# An antibody interface with a helix-turn-helix regulator

A phenylalanine projected from a helix at the heart of the site, with an arginine on either side. It belonged to the target, a helix-turn-helix transcriptional regulator from Burkholderiales, and the binder was an antibody Fv. Every structure and outcome here was computed, and none was tested by experiment.

Target sequence: MEKVLVTASEAAAMLSMGRSTFFRKVTQGDLPQPVKFGGVTRWRVDDIRAVGQASQPTMPSTHDAEADIAHGCTQP

Starting design: VH: EVQLVQSGAEVKKPGSSVKVSCKASGGTFSKYVISWVRQAPGQGLEWMGVIYVLLGETDYAQKFQGRVTITADESTSTAYMELSSLRSEDTAVYYCARNNTSGGTRGIDYWGQGTLVTVSS VL: NFMLTQPHSVSESPGKTVTISCTRSSGSIGSNSVQWYQQRPGSAPTTVIYRNSYRRSGVPDRFSGSIDSSSNSASLTISGLKTEDEADYYCQSSESGSDPLVFGGGTKLTVL

This is the structural model for those sequences.
Amino acid sequence: MEKVLVTASEAAAMLSMGRSTFFRKVTQGDLPQPVKFGGVTRWRVDDIRAVGQASQPTMPSTHDAEADIAHGCTQP
Amino acid sequence: EVQLVQSGAEVKKPGSSVKVSCKASGGTFSKYVISWVRQAPGQGLEWMGVIYVLLGETDYAQKFQGRVTITADESTSTAYMELSSLRSEDTAVYYCARNNTSGGTRGIDYWGQGTLVTVSS
Amino acid sequence: NFMLTQPHSVSESPGKTVTISCTRSSGSIGSNSVQWYQQRPGSAPTTVIYRNSYRRSGVPDRFSGSIDSSSNSASLTISGLKTEDEADYYCQSSESGSDPLVFGGGTKLTVL
């Protein structure tokens, strides 16, 4: 049976990034959201692979737009 | 508007444990990244650890590894910090704080009011 | 890892300008963002500067932040000092890819 789910560490490794960076990007909405069940958190392998197939980089200027992140800044 | 409201002050004996709560409001709690920071009397700020609520993942300062446990309950929008094997030098104000995850910022945007924990025999 | 060193205290008269330094012991000050927090007596800290130089909303423009790569330091500058600025000030930075937030030792500002 093919593996269809991966851990946070495995997903981060598939994307060549550290776990902390992966966590921040998932939390920011910049990476696929996990599936949760039975007290475990996993990512679909196909969702992670789709990130690697995406060819359209997002400009960083949108990083400060989150409504529930601090907007107490004098600039974006 | 984001608010972090902490549980009240506690007096503890050496060797016991304390669990401080931090109730969040004003946003989507599952997306919060919560740090715990303490301040001994007359001393500076000391980072203890963090929880990524969405992921249930934690990281702890080496100094507190093995003594601190940070958890979150999404159903009550509440984070917790438990510190075990208390000693007198653990007397401090304990803050929960929301990490700013926007852009390249690696800091805190909202602070709880603090919880004084006094450890005395 | 690294440390952030601040003077223990600074004092100045109302209307004057102070600069609080924050020197990084290893790695470049410019490699990660620097934040500044204000803590008035008996209160929780509040964020006043983030990403080196951006003011938090509601922070007066007499507060400014900067970094200097040659001295490997950050600075908080407060002009037009008011008695309400009397507080402890902490700088904070981090390492890339790492969760710990590293605070400076704090600076007590007295406005005389």

HC and LC mark the antibody's heavy and light chains, each numbered sequentially rather than by an antibody scheme. Each round mutated the running best, initially the starting design, and was compared with it.

## CDR-H2 and the edges of the site

In round 1, carrying HC E57L and LC R56P, the modelled complex appeared less stable than the running best. HC E57 had formed a salt bridge with target R19 and rested against F23, while LC R56 had hydrogen-bonded to the backbone of target G72. Neither new side chain could supply those polar bonds, but the variant had no reliable pose, and this round could not separate the two effects.

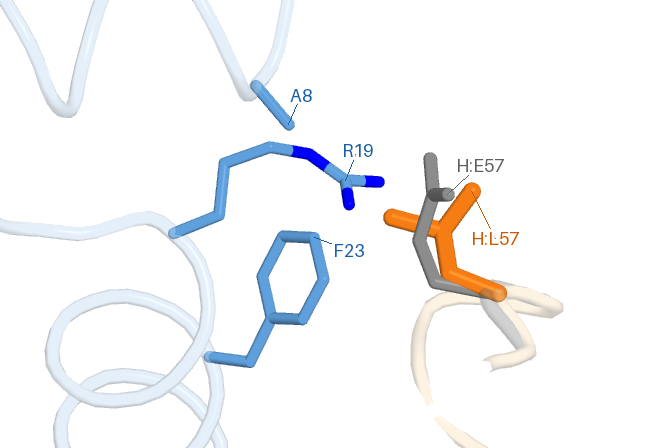
HC E57L beside target A8, R19 and F23, with the old side chain gray, the new one orange and target residues blue. In every panel, a dashed line is a polar contact in that particular model; the discussion ignores those that don't recur across predictions.

Round 2 tried HC K31N with LC D99N, and predicted binding dropped. HC K31 had only grazed target T27, whereas LC D99 had hydrogen-bonded to target S20. A neutral amide might accept that bond less strongly than a carboxylate, though the variant's placement was too uncertain to tell.

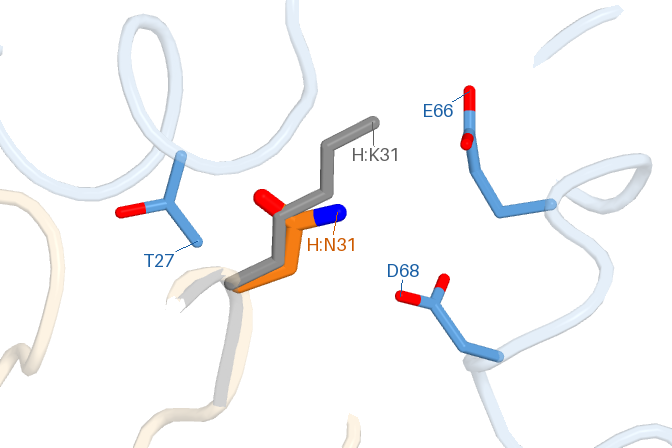
HC K31N, laid onto the earlier design's pose, near target T27, E66 and D68.

In round 3, our model estimated that HC T28S with LC R56P left binding about unchanged, so the starting design stayed. HC position 28 had no lasting target contact before or after. The pose shifted, and the proline gave up the bond to target G72. That bond therefore seemed dispensable, pointing to HC E57L as the likelier cause of the loss in round 1.

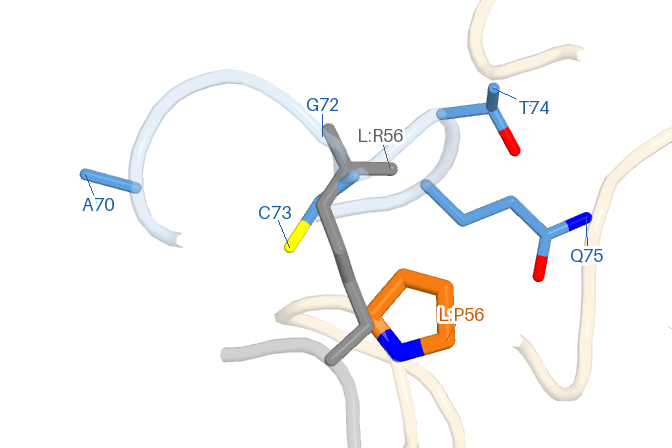
LC R56P near target G72, C73, T74 and Q75.

Following HC L55V in round 4, the complex was predicted to be far more stable, and the mutation was carried forward. The leucine had lain against a hydrophobic patch of target F23, V26, P34 and W43. Valine kept all but P34 as the pose shifted, and HC T105 lost a backbone hydrogen bond to target R24. The shorter side chain may have seated the loop better, but the contacts alone did not explain the gain.

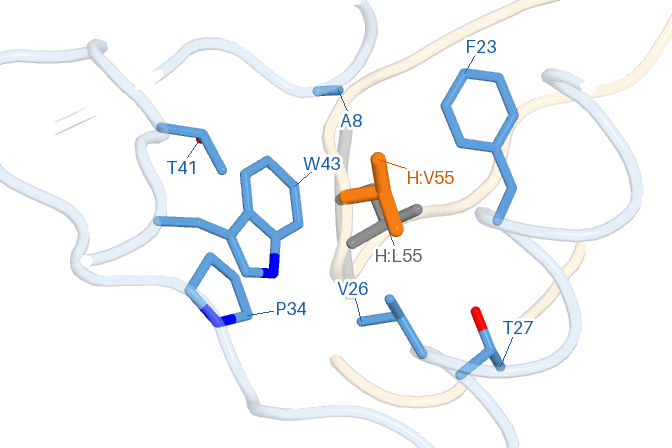
HC L55V among target F23, V26, P34 and W43.

For predicted binding, round 5's pairing of HC E57L and LC G97N was strongly detrimental. HC E57 had touched target A8 and F23 while bridging to R19, and LC G97 had brushed target S20, T21 and R24. No dependable pose emerged. A second loss involving HC E57L suggested that the salt bridge mattered, although the LC mutation could have contributed.

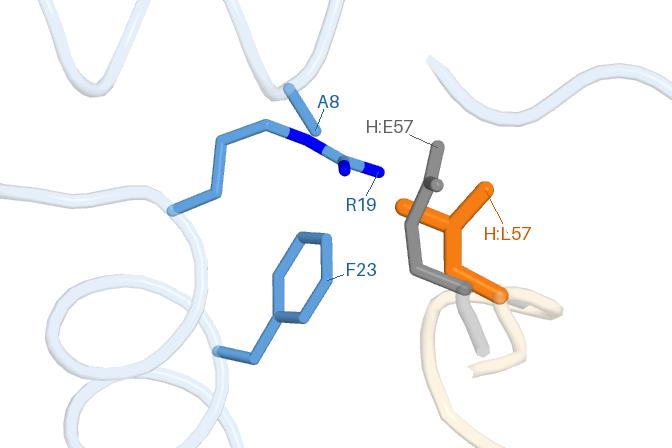
HC E57L with target A8, R19 and F23.

## CDR-H3 and the light chain loops

In round 6, carrying HC N100I and LC G97E, the modelled complex appeared more stable, and this variant became the running best. HC N100 had lacked a steady contact, whereas the isoleucine lay against target C73 and made a backbone hydrogen bond to R24. LC E97 replaced glycine's glancing contacts with a hydrogen bond to target T21.

The pose also shifted, bringing HC D109 against target G72 and LC Y50 against target C73, and letting HC Y110 bond to the backbone of target H71. Either mutation, or both, could have produced the gain.

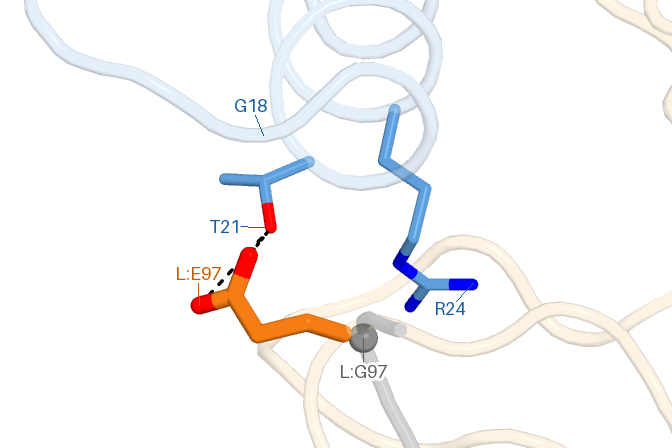
LC G97E near target G18, T21 and R24.

Round 7 tried LC R51N, and computed binding held roughly steady, so it was not kept. The arginine had made no persistent contact, and the asparagine only skimmed target Q75. Hydrogen bonds appeared elsewhere, to target D68, T74 and Q75, while HC D109 left target G72. Extra bonds to this end of the target thus brought no evident net benefit.

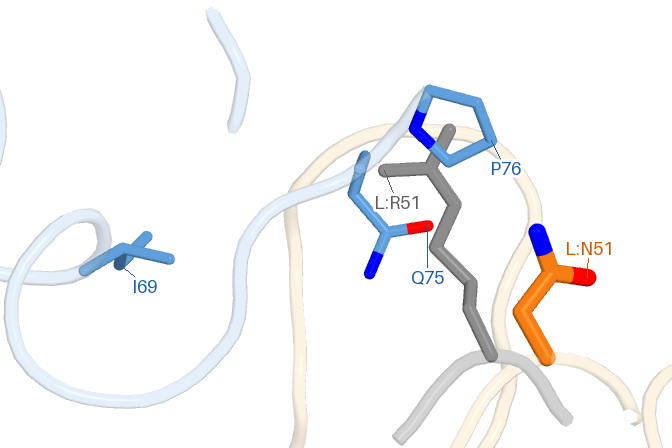
LC R51N near target I69, Q75 and P76.

## Around target F23

In round 8, our model estimated that HC K31M with HC E57L greatly diminished binding. HC K31 had made only a faint contact with target T27, while HC E57 had held target R19 and F23. The variant could not be placed reliably. Removing the acid opposite an arginine was again a plausible cause, though again a second mutation came with it.

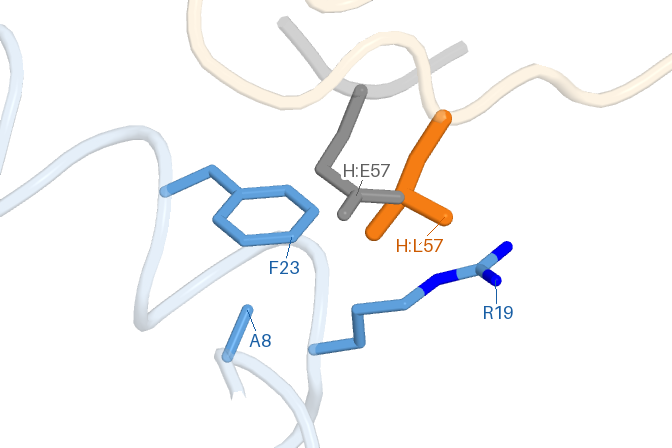
HC E57L alongside target A8, R19 and F23.

Following HC V55T in round 9, the predicted complex was far less stable. Valine had nestled against target F23, V26 and W43. In a shifted pose, threonine retained only W43 and made a backbone hydrogen bond to target T41. LC E97 gained a bond to the backbone of target G18, and HC D109 lost target G72. Threonine is nearly valine's shape, with a hydroxyl replacing a methyl, so the patch probably disfavored its polarity.

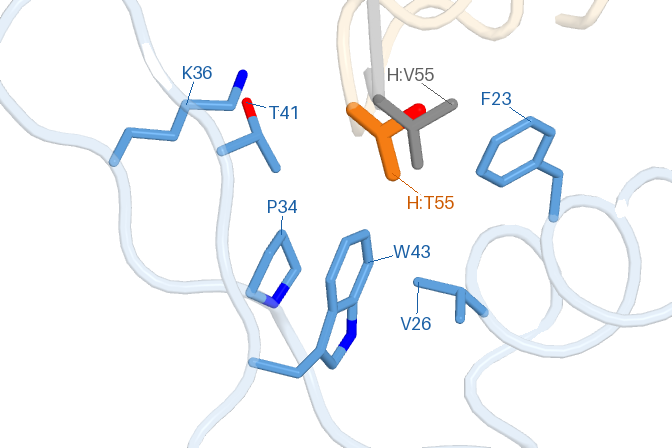
HC V55T among target F23, V26, T41 and W43.

In round 10, HC V55D was strongly detrimental to predicted binding. Where valine had covered target F23, V26 and W43, aspartate yielded no trustworthy pose. Burying a charge among nonpolar side chains is costly, which fitted the inference from threonine.

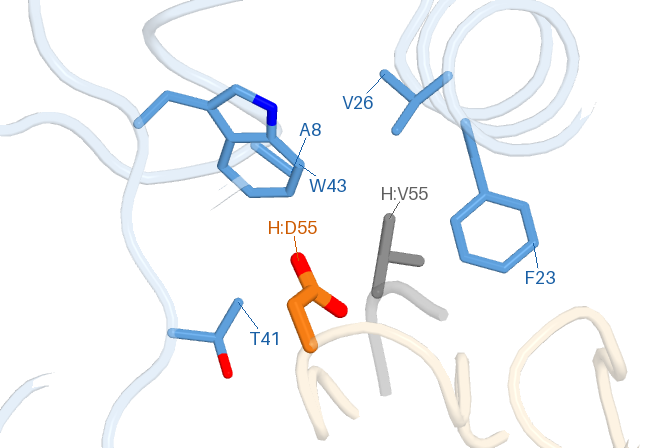
HC V55D near target F23, V26 and W43.

In round 11, carrying HC E57M alone, the modelled complex appeared less stable than the running best. Methionine still leaned on target F23, but the salt bridge to R19 was gone. As the pose moved, HC D109 and HC Y110 lost target G72 and H71, while LC E97 gained a bond to the backbone of target G18. This single mutation gave the clearest sign that nonpolar contact could not replace the glutamate's charge.

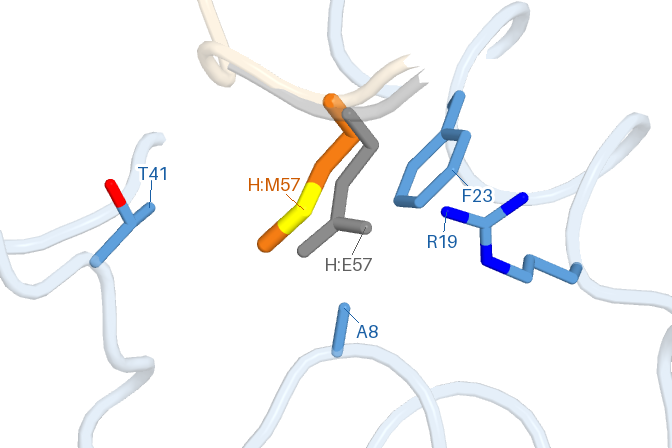
HC E57M beside target A8, R19, F23 and T41.

## The heavy chain loops and CDR-L2

Round 12 tried HC G56D with HC T101V; predicted binding rose, and both were carried forward. HC G56 had made no steady contact, and the aspartate just reached target G39 and T41. HC V101 kept threonine's backbone hydrogen bond to target Q28, added one to R24 and settled against Q28, while HC Y110 lost its bond to target H71. A closer fit to the helix may have helped, but neither mutation was tested alone.

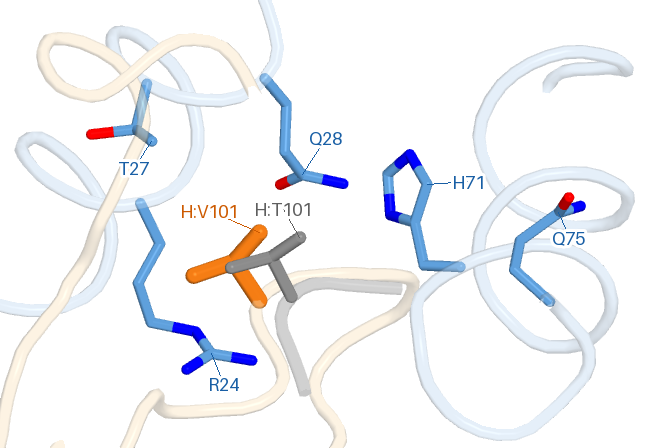
HC T101V near target R24, T27 and Q28.

In round 13, our model estimated that HC Y52K with HC V53W sharply weakened binding. HC Y52 had hydrogen-bonded to target S20 and pressed against F23 and R24, while HC V53 had grazed target K36. Lysine would remove the ring and put a positive charge near an arginine, and tryptophan might crowd the loop. Without a reliable pose, both explanations remained conjecture.

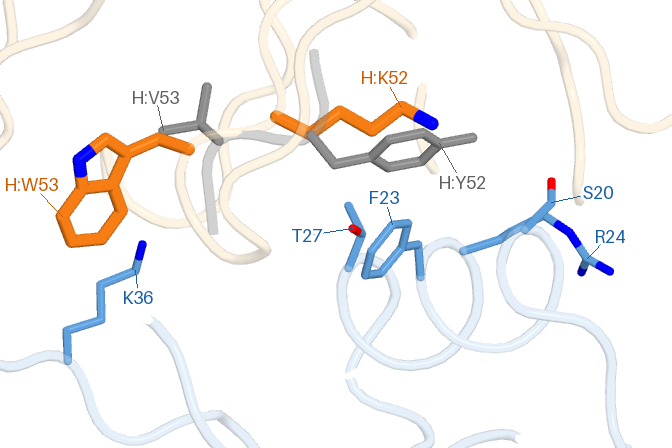
HC Y52K and HC V53W with target S20, F23, R24 and K36.

Following LC S57V in round 14, the computed complex was about equally stable, and the mutation was not kept. Neither side chain at this CDR-L2 position engaged the target consistently, which probably explained the lack of effect.

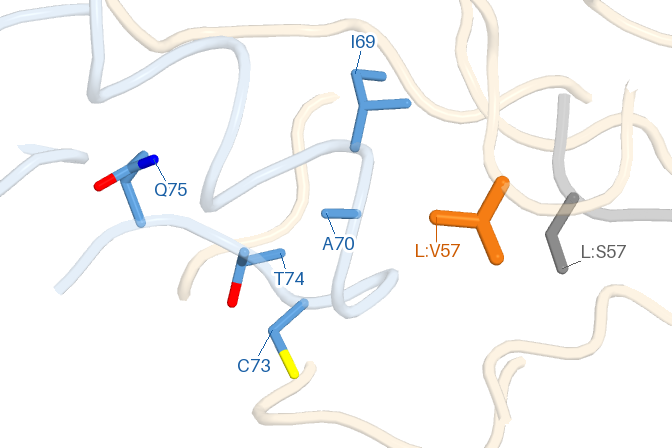
LC S57V with target I69, A70, C73 and T74.

In round 15, HC Y52V with HC S102F was highly detrimental to predicted binding. Valine lacked the ring and hydroxyl with which HC Y52 had met target S20, F23 and R24. Phenylalanine added bulk where HC S102 had lightly touched target R24, Q28, D68 and H71. The pose was uncertain, and although both variants lacking the tyrosine fared badly, each carried another mutation.

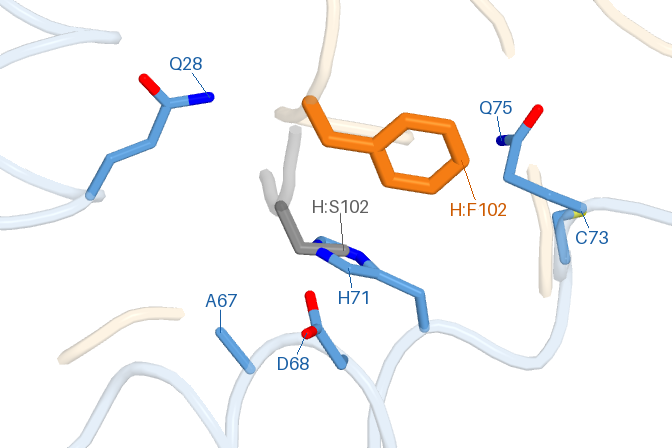
HC S102F near target Q28, D68 and H71.

## The whole interface

The overall best design came from round 12 and carried HC L55V, HC G56D, HC N100I, HC T101V and LC G97E. It was predicted to bind far better than the start, with a confidently modelled interface.

Final design: VH: EVQLVQSGAEVKKPGSSVKVSCKASGGTFSKYVISWVRQAPGQGLEWMGVIYVLVDETDYAQKFQGRVTITADESTSTAYMELSSLRSEDTAVYYCARNIVSGGTRGIDYWGQGTLVTVSS VL: NFMLTQPHSVSESPGKTVTISCTRSSGSIGSNSVQWYQQRPGSAPTTVIYRNSYRRSGVPDRFSGSIDSSSNSASLTISGLKTEDEADYYCQSSESESDPLVFGGGTKLTVL

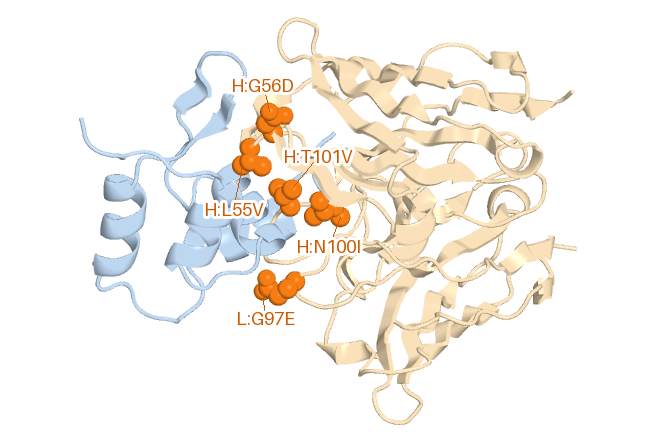
The final complex, with the target pale blue, the binder pale orange and side chains that differ from the start as orange spheres.

The predictions favored a compact nonpolar side chain at HC 55 against target F23, V26 and W43, where valine far outdid leucine, threonine and aspartate. They also favored glutamate at HC 57 opposite target R19 and, less certainly, tyrosine at HC 52. HC L54 and HC E74 engaged target K36 but were never varied.

Along the target helix, the preferred design had nonpolar, branched residues at HC 100 and HC 101, with acids at LC 97 and LC 99 bonding to target T21 and S20, although all that evidence came from paired mutations. Changes in CDR-L2 offered little. Above all, the predictions argued against putting a polar or charged side chain at HC 55, removing the acid at HC 57 and, probably, giving up the aromatic ring at HC 52.